A nanobody against a Silanimonas phosphatase

The target was a TIGR01244 family phosphatase from Silanimonas sp., possibly a single domain of it: MELRCLTPELCVAGQIDPTDLPAIAEAGFGSVICNRPDGEQPDQPSWQAIEQAALQQGLRFAHLPVVGGLINAQQVQEFERLLASLPGPILAYCRSGQRCTVLWVYSQARHQAWPELLEQAARAGYDLRALAPPPQS

The starting nanobody, numbered sequentially along the chain: DVQLVESGGGVVQPGGSLRLSCVASGYIDSRYSVGWYRQAPGKEREKVAHIINYRATNYADSAKGRFTISRDESKNTVYLQMNSLRPEDTAAYYCRAFDIDKGEAYWGQGTLVTVSS

The two are predicted to dock like this:
Amino acid sequence: MELRCLTPELCVAGQIDPTDLPAIAEAGFGSVICNRPDGEQPDQPSWQAIEQAALQQGLRFAHLPVVGGLINAQQVQEFERLLASLPGPILAYCRSGQRCTVLWVYSQARHQAWPELLEQAARAGYDLRALAPPPQS
Amino acid sequence: DVQLVESGGGVVQPGGSLRLSCVASGYIDSRYSVGWYRQAPGKEREKVAHIINYRATNYADSAKGRFTISRDESKNTVYLQMNSLRPEDTAAYYCRAFDIDKGEAYWGQGTLVTVSS
Repeated sequence: MELRCLTPELCVAGQIDPTDLPAIAEAGFGSVICNRPDGEQPDQPSWQAIEQAALQQGLRFAHLPVVGGLINAQQVQEFERLLASLPGPILAYCRSGQRCTVLWVYSQARHQAWPELLEQAARAGYDLRALAPPPQS
Repeated sequence: DVQLVESGGGVVQPGGSLRLSCVASGYIDSRYSVGWYRQAPGKEREKVAHIINYRATNYADSAKGRFTISRDESKNTVYLQMNSLRPEDTAAYYCRAFDIDKGEAYWGQGTLVTVSS
């Protein structure tokens, strides 16, 4: 599992397996967010299988699936709400971690300068230079 | 193999500060969670703080606002800055490195912290 941490409270990753959850809990994560819709690949674990494994380890879990290129304002608002309410640090996952990272930069856009957010994403391994900033207010 | 050596423990008055160091003598990279645990006499070992992948942090409620965990990659060292120390912080403090991919933990031998007037 290749973790990429964006902040002291948030790390992102590609698809995880239910058998990863004991180690995720032992590492000190408090919550898991699934940003991946079911059925994107053969043999992809369902979000419910990941949820069950997370809960068995005492982790909190949230399901907020998003499709790349189609992330809307309500999804960003919900992601921001989850970041504020779930016990941290949070591990968010999708297929590669990129959608999780897009959700994060959008959720932070009114709090940090856009170029700084893109640089933070790049340091974590996500090149989002083509991503347009959201409309202001 | 990872070997861990803690240092920085000692005797300090209430309200004082200490900085604990955990030096690793093996390969530690982004797949590790490094943390501090403590065990007071007659009590079970408890989590104090973790740092995951150089950046993400978790603190026990008793440590929040008083303790800060940090990592210096160039020295392969993890620190625990302990401020506003109280008598109930008296314990042996242990460093743990946890390999997230392998599910394996490595422990130091501990450093003693005593907070007394």

Every structure and binding effect here was predicted by computer, and none was measured.

Step 1. Given S30H and R55I, predicted binding stayed about level. In the binder's CDR1, H30 just brushed target E2 and L3. In CDR2, I55 gave up arginine's hydrogen bond to the target's L6 backbone, but kept contact with C5 and T7 and reached P8. Added nonpolar contact may have offset the lost bond. The starting design remained the template, the best design so far.

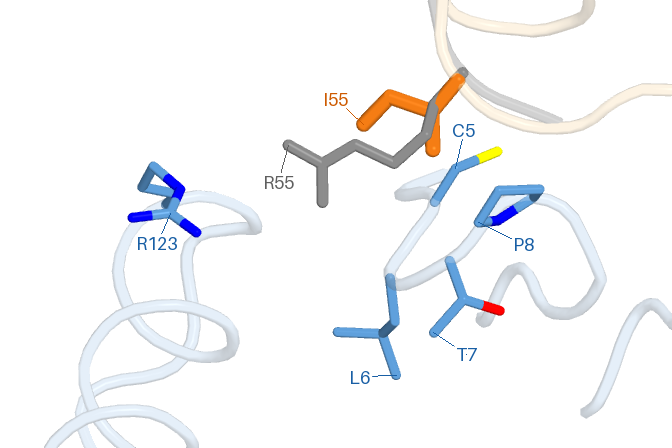
R55I beside target C5, L6, T7 and P8, with the old side chain gray, the new one orange and target residues blue. The close-ups each come from a single predicted structure, whose polar contacts are dashed; the description keeps to bonds found in a majority of the models.

Step 2. We evaluated S33V, I52S, N58L and I100M together, and the prediction was strongly unfavorable. In the template, binder S33 and N58 hydrogen-bonded to the target backbone at A27, G28 and G88, while I52 covered target residues 27 to 29 and I100 lay against A23 and A27. The variant could not be placed reliably, perhaps because valine and leucine side chains cannot make those bonds.

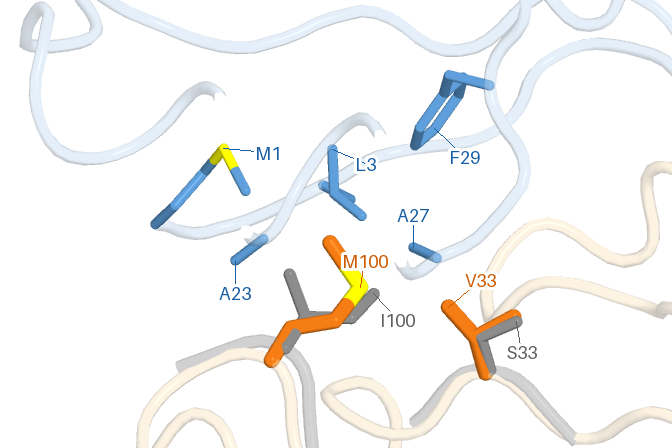
I100M and S33V, laid onto the template's pose, near target M1, A23, A27 and F29.

Step 3. After R55I and D101P, expected affinity was on a par with the template, which we kept. I55 again traded the bond to target L6 for contact with P8. In CDR3, proline replaced aspartate's hydrogen bond to the target's M1 backbone with a faint touch. Neither bond appeared essential.

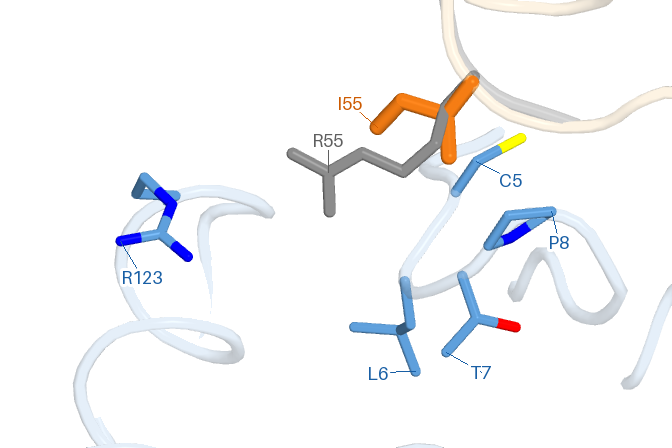
R55I beside target C5, L6, T7 and P8.

Step 4. With I52L, R55K, N58K and I100N, predicted binding dropped sharply, and no dependable binding arrangement emerged. These substitutions reshaped the side chain over target F29, replaced two backbone-bonding residues with lysines, and put an amide where isoleucine had met target A23 and A27. Any of them could have contributed.

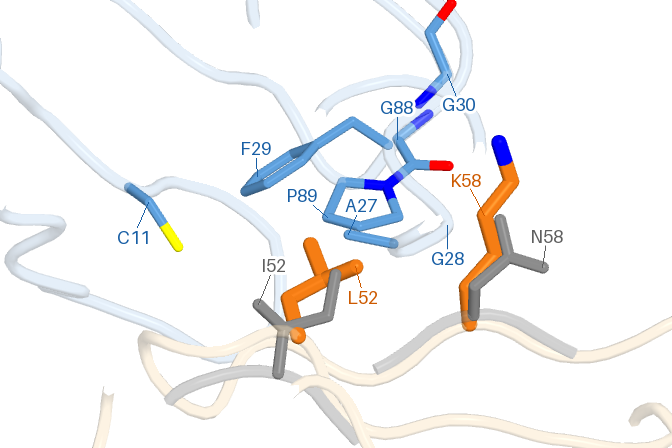
I52L and N58K, laid onto the template's pose, near target A27, G28, F29, G88 and P89.

Step 5. For N53Y with F98L, the computed verdict was strongly unfavorable. Binder N53 had bonded to the target's L3 backbone and rested against C5, and F98 had covered the target helix at A23, E26 and A27. Tyrosine may have been too bulky, or leucine too small, but the variant's placement was too uncertain to tell.

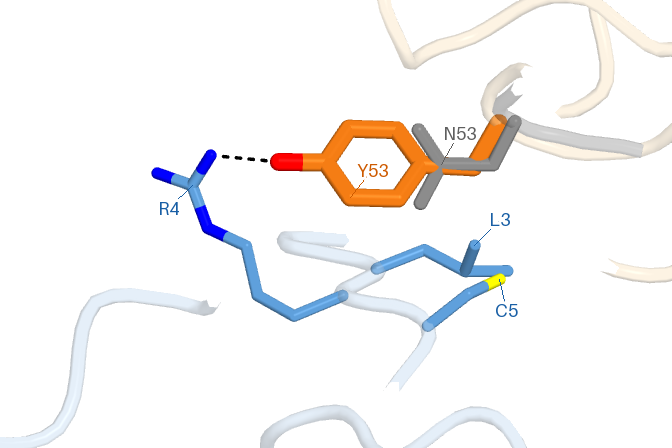
N53Y beside target L3, R4 and C5.

Step 6. After S30H and N53G, the binder showed a predicted gain in affinity and became the new template. H30 now lay against target R4, where serine had made no steady contact. G53 lost the bond to target L3 and only grazed C5. Since histidine had come with no gain in step 1, glycine may have helped the loops settle against this target strand.

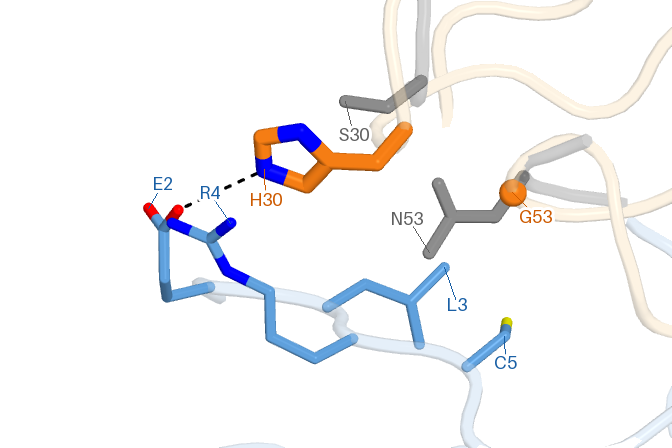
N53G and S30H beside target E2, L3, R4 and C5.

Step 7. Modelled binding fell steeply given S33I and I52V, leaving no trustworthy pose. Isoleucine removed the hydroxyl that had bonded to the target's A27 backbone and added bulk, while valine shortened the side chain over target A27, G28 and F29. Both plausibly spoiled a close fit at the helix end.

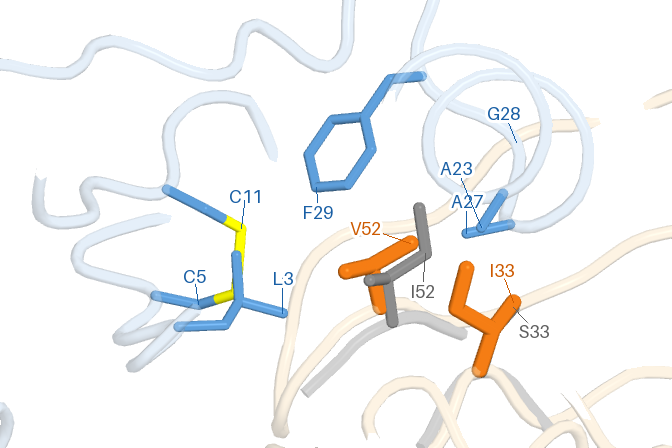
I52V and S33I, laid onto the template's pose, near target A23, A27, G28 and F29.

Step 8. We assessed H50I, I52V, R55S and I100L, and the forecast was strongly unfavorable. I50 lacked histidine's bond to the target's A27 backbone, V52 retained only target F29, S55 merely skimmed the target strand, and L100 lost target A23. Binder H30 also left target R4. The interface had thinned throughout, which probably explained the loss.

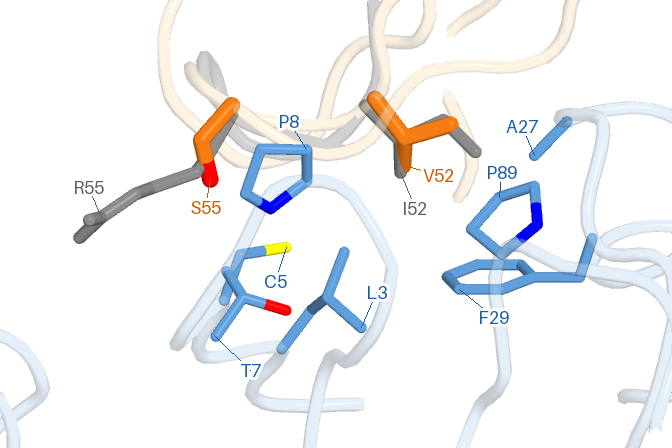
I52V and R55S near target C5, T7, P8, A27 and F29.

Step 9. After R55L and A56Y, expected affinity was far below the template's, and the complex could not be modelled with confidence. Leucine could not reproduce arginine's bond to target L6, though losing that bond had been tolerated before. Suspicion fell more on tyrosine, a large ring replacing the methyl group against target P89.

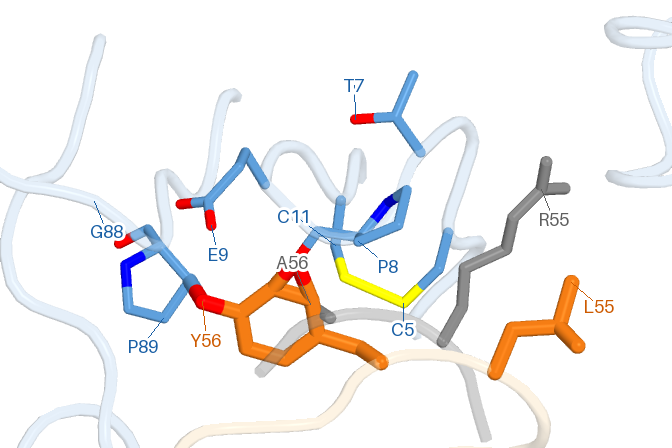
A56Y and R55L near target C5, T7, P8 and P89.

Step 10. Given S33R and I100M, predicted binding dropped heavily, with no reliable placement. Arginine put a long, charged chain where serine had fitted against target A27. Methionine replaced a branched side chain touching target M1, A23 and A27 with a more flexible one. Their effects could not be separated.

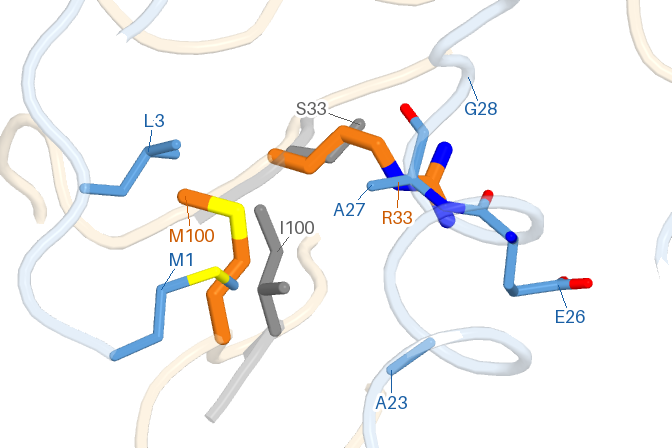
I100M and S33R, laid onto the template's pose, near target M1, A23, E26 and A27.

Step 11. The computed call on R55A with A56P was strongly unfavorable, and the binder's position was left uncertain. Alanine removed most of the side chain that had spanned target C5, L6 and T7. Proline, by restricting the backbone, may have distorted CDR2 beside target P89.

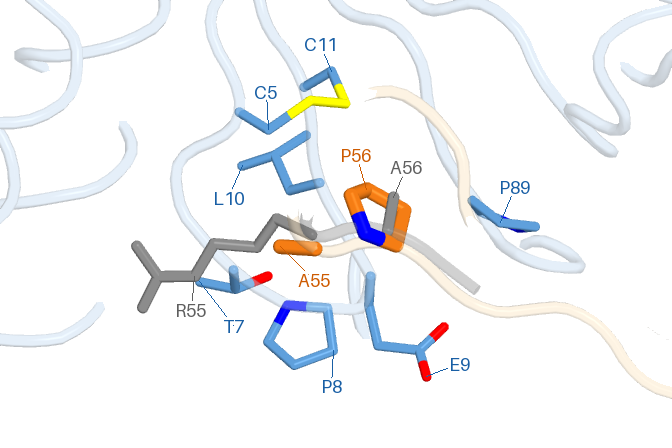
A56P and R55A near target C5, T7, P8 and P89.

Step 12. After D29S, H30D, G53N and F98Y, the binder showed a predicted loss in affinity. D30 did not keep histidine's contact with target R4, and R55 lost its close contact with target L6, although N53 bonded to the target's C5 backbone. Y98 touched the same residues as phenylalanine, and position 29 stayed out of contact. Undoing the changes at 30 and 53 seemed the likeliest cause.

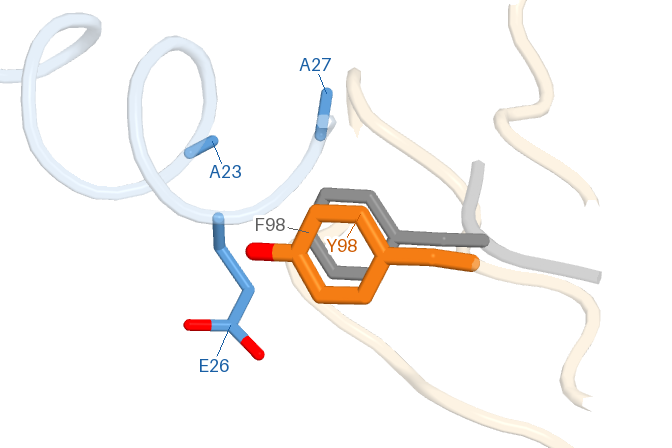
F98Y beside target A23, E26 and A27.

Step 13. With H30A, G53E, R55Q and F98W, modelled binding fell a long way, and no convincing pose was found. Alanine removed the ring against target R4, glutamine shortened the reach along the target strand, and glutamate and tryptophan added bulk near target C5 and the helix. No single cause stood out.

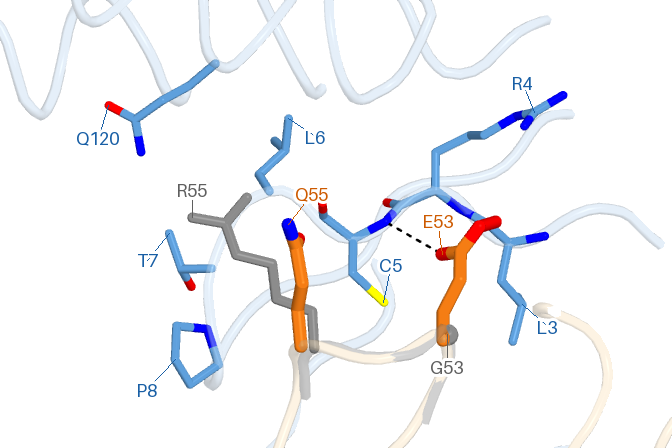
R55Q and G53E beside target L3, R4, C5, L6 and T7.

Step 14. We evaluated R31N, R55I, F98L and D99N, and the prediction was favorable, so all four entered the template. N31 bonded to the target's L3 backbone, where arginine had made no steady contact. I55 covered target C5, T7 and P8, L98 kept E26 and A27 but not A23, and N99 stayed out of contact. Binder H50 exchanged its bond to target A27 for contact with G28, and I100 reached target I24. The new backbone bond was a plausible contributor, though it was not isolated.

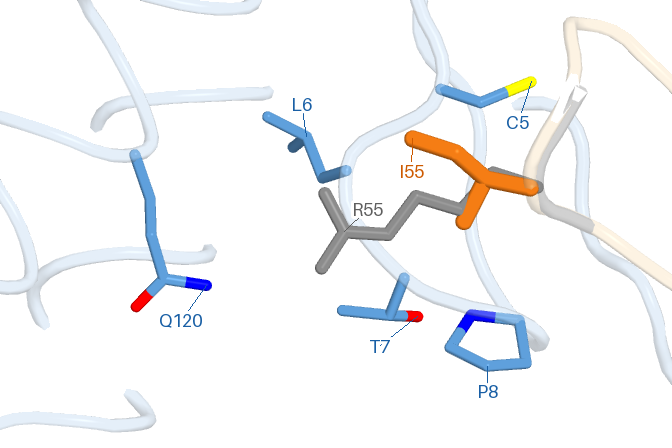
R55I beside target C5, L6, T7 and P8.

Step 15. After Y54F and D101P, the binder gained predicted affinity, and both were carried forward. P101 rested against target M1 in place of aspartate's hydrogen bond, a closer contact than in step 3, while I100 lost target I24. Neither residue at binder position 54 made steady contact. Proline may have suited the methionine or stiffened CDR3, but the contacts did not fully explain the gain.

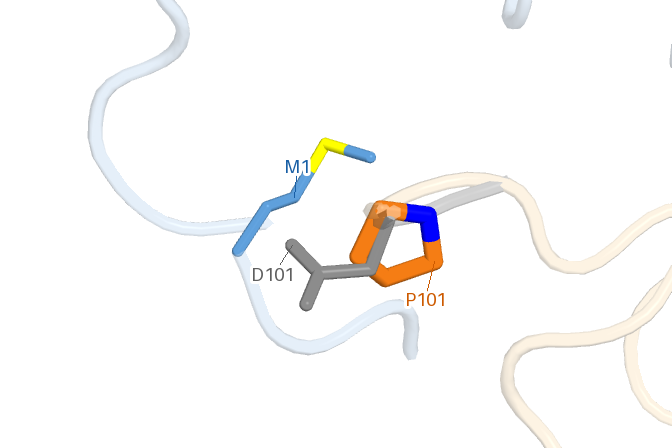
D101P beside target M1.

Step 16. Given A56W, T57I, L98D and P101I, expected binding dropped sharply, and the pose became unreliable. Tryptophan may have crowded target P8 and P89, disturbing the neighboring backbone bond between binder residue 57 and target P8. Aspartate would also have brought a negative charge near target E26, and isoleucine removed proline's constraint beside target M1.

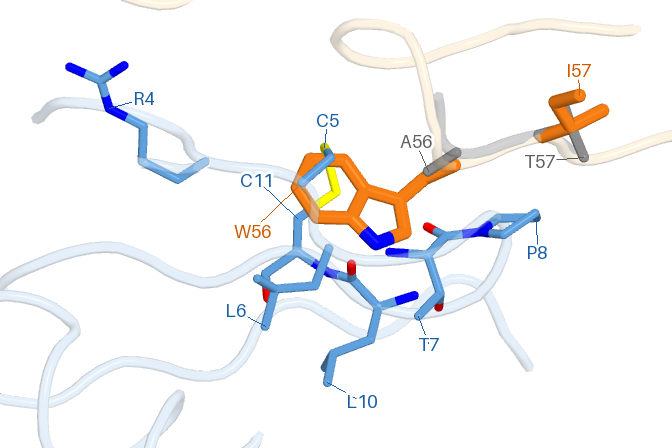
A56W and T57I, laid onto the template's pose, near target C5, L6, T7 and P8.

Step 17. For H30D, N31R, F54Y and N99D, the computed verdict was unfavorable. In the template, H30 and N31 both hydrogen-bonded to target E2, and N31 also held the target's L3 backbone. D30 formed a salt bridge with target R4, but those bonds disappeared and R31 only brushed L3. Positions 54 and 99 stayed out of contact. The salt bridge apparently could not repay the lost network.

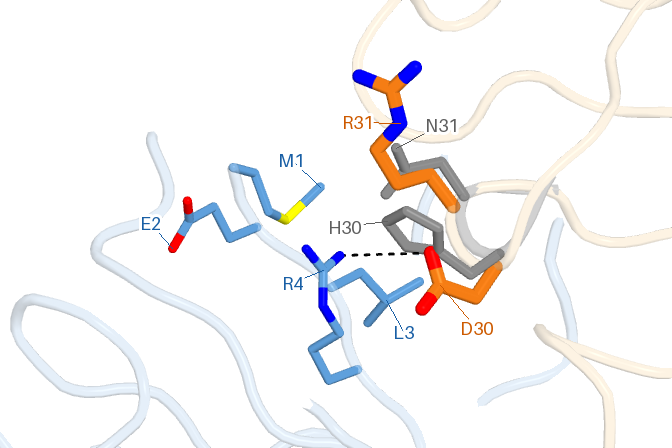
H30D and N31R beside target M1, E2, L3 and R4.

Step 18. After H30G and A56Y, predicted affinity fell far below the template's, with no credible placement. Glycine removed the side chain engaging target E2 and R4. Tyrosine again put bulk at binder position 56, which probably had little room between target P8 and P89.

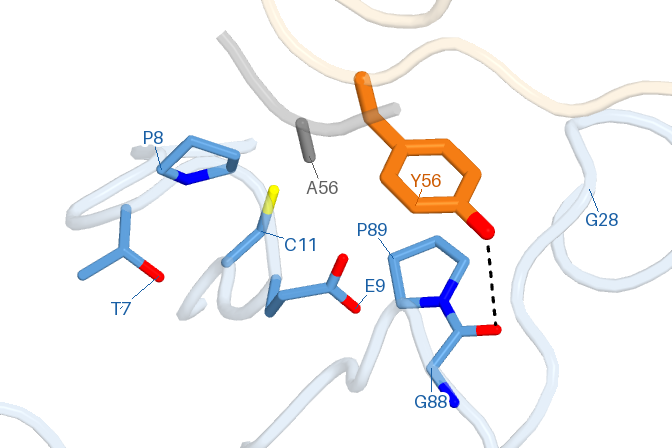
A56Y near target T7, P8, G88 and P89.

The best design was the template from step 15, carrying S30H, R31N, N53G, Y54F, R55I, F98L, D99N and D101P. It was predicted to bind far better than the start, with a confidently modelled interface. Its sequence was: DVQLVESGGGVVQPGGSLRLSCVASGYIDHNYSVGWYRQAPGKEREKVAHIIGFIATNYADSAKGRFTISRDESKNTVYLQMNSLRPEDTAAYYCRALNIPKGEAYWGQGTLVTVSS

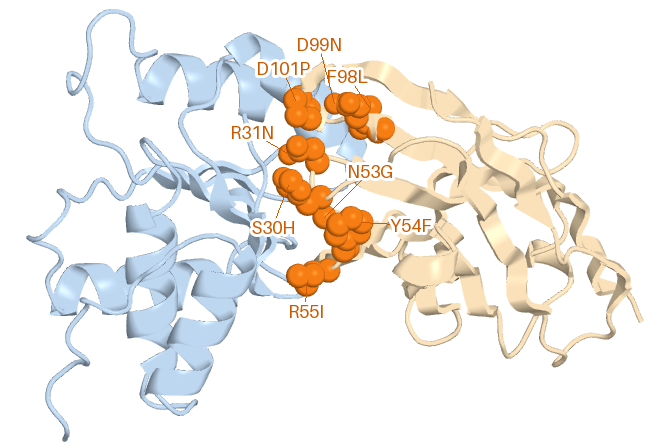
The whole final complex, with the target pale blue, the binder pale orange and side chains that differ from the start as orange spheres.

So what did this target want? Substitutions always came in groups, so each preference was an inference. At the target's helix end, the predictions favored a small hydrogen-bonding S33, H50 beside A27 and G28, and isoleucines at binder positions 52 and 100. Binder R96, never varied, paired with target E26, and L98 sufficed alongside it.

Along the target's N-terminal stretch, the predictions favored neutral hydrogen-bonding side chains, H30 and N31, facing target E2, L3 and R4. They also favored glycine at binder position 53, nonpolar I55 over target C5, T7 and P8, and P101 against target M1. Near the target's two prolines, P8 and P89, the best design kept a small A56, the backbone bond from T57, and N58.

The predictions argued against larger side chains at binder positions 33, 53 and 56, against aspartate at 30, and against replacing I52, N58 or I100. Overall, they favored a close fit of compact side chains over added bulk or charge.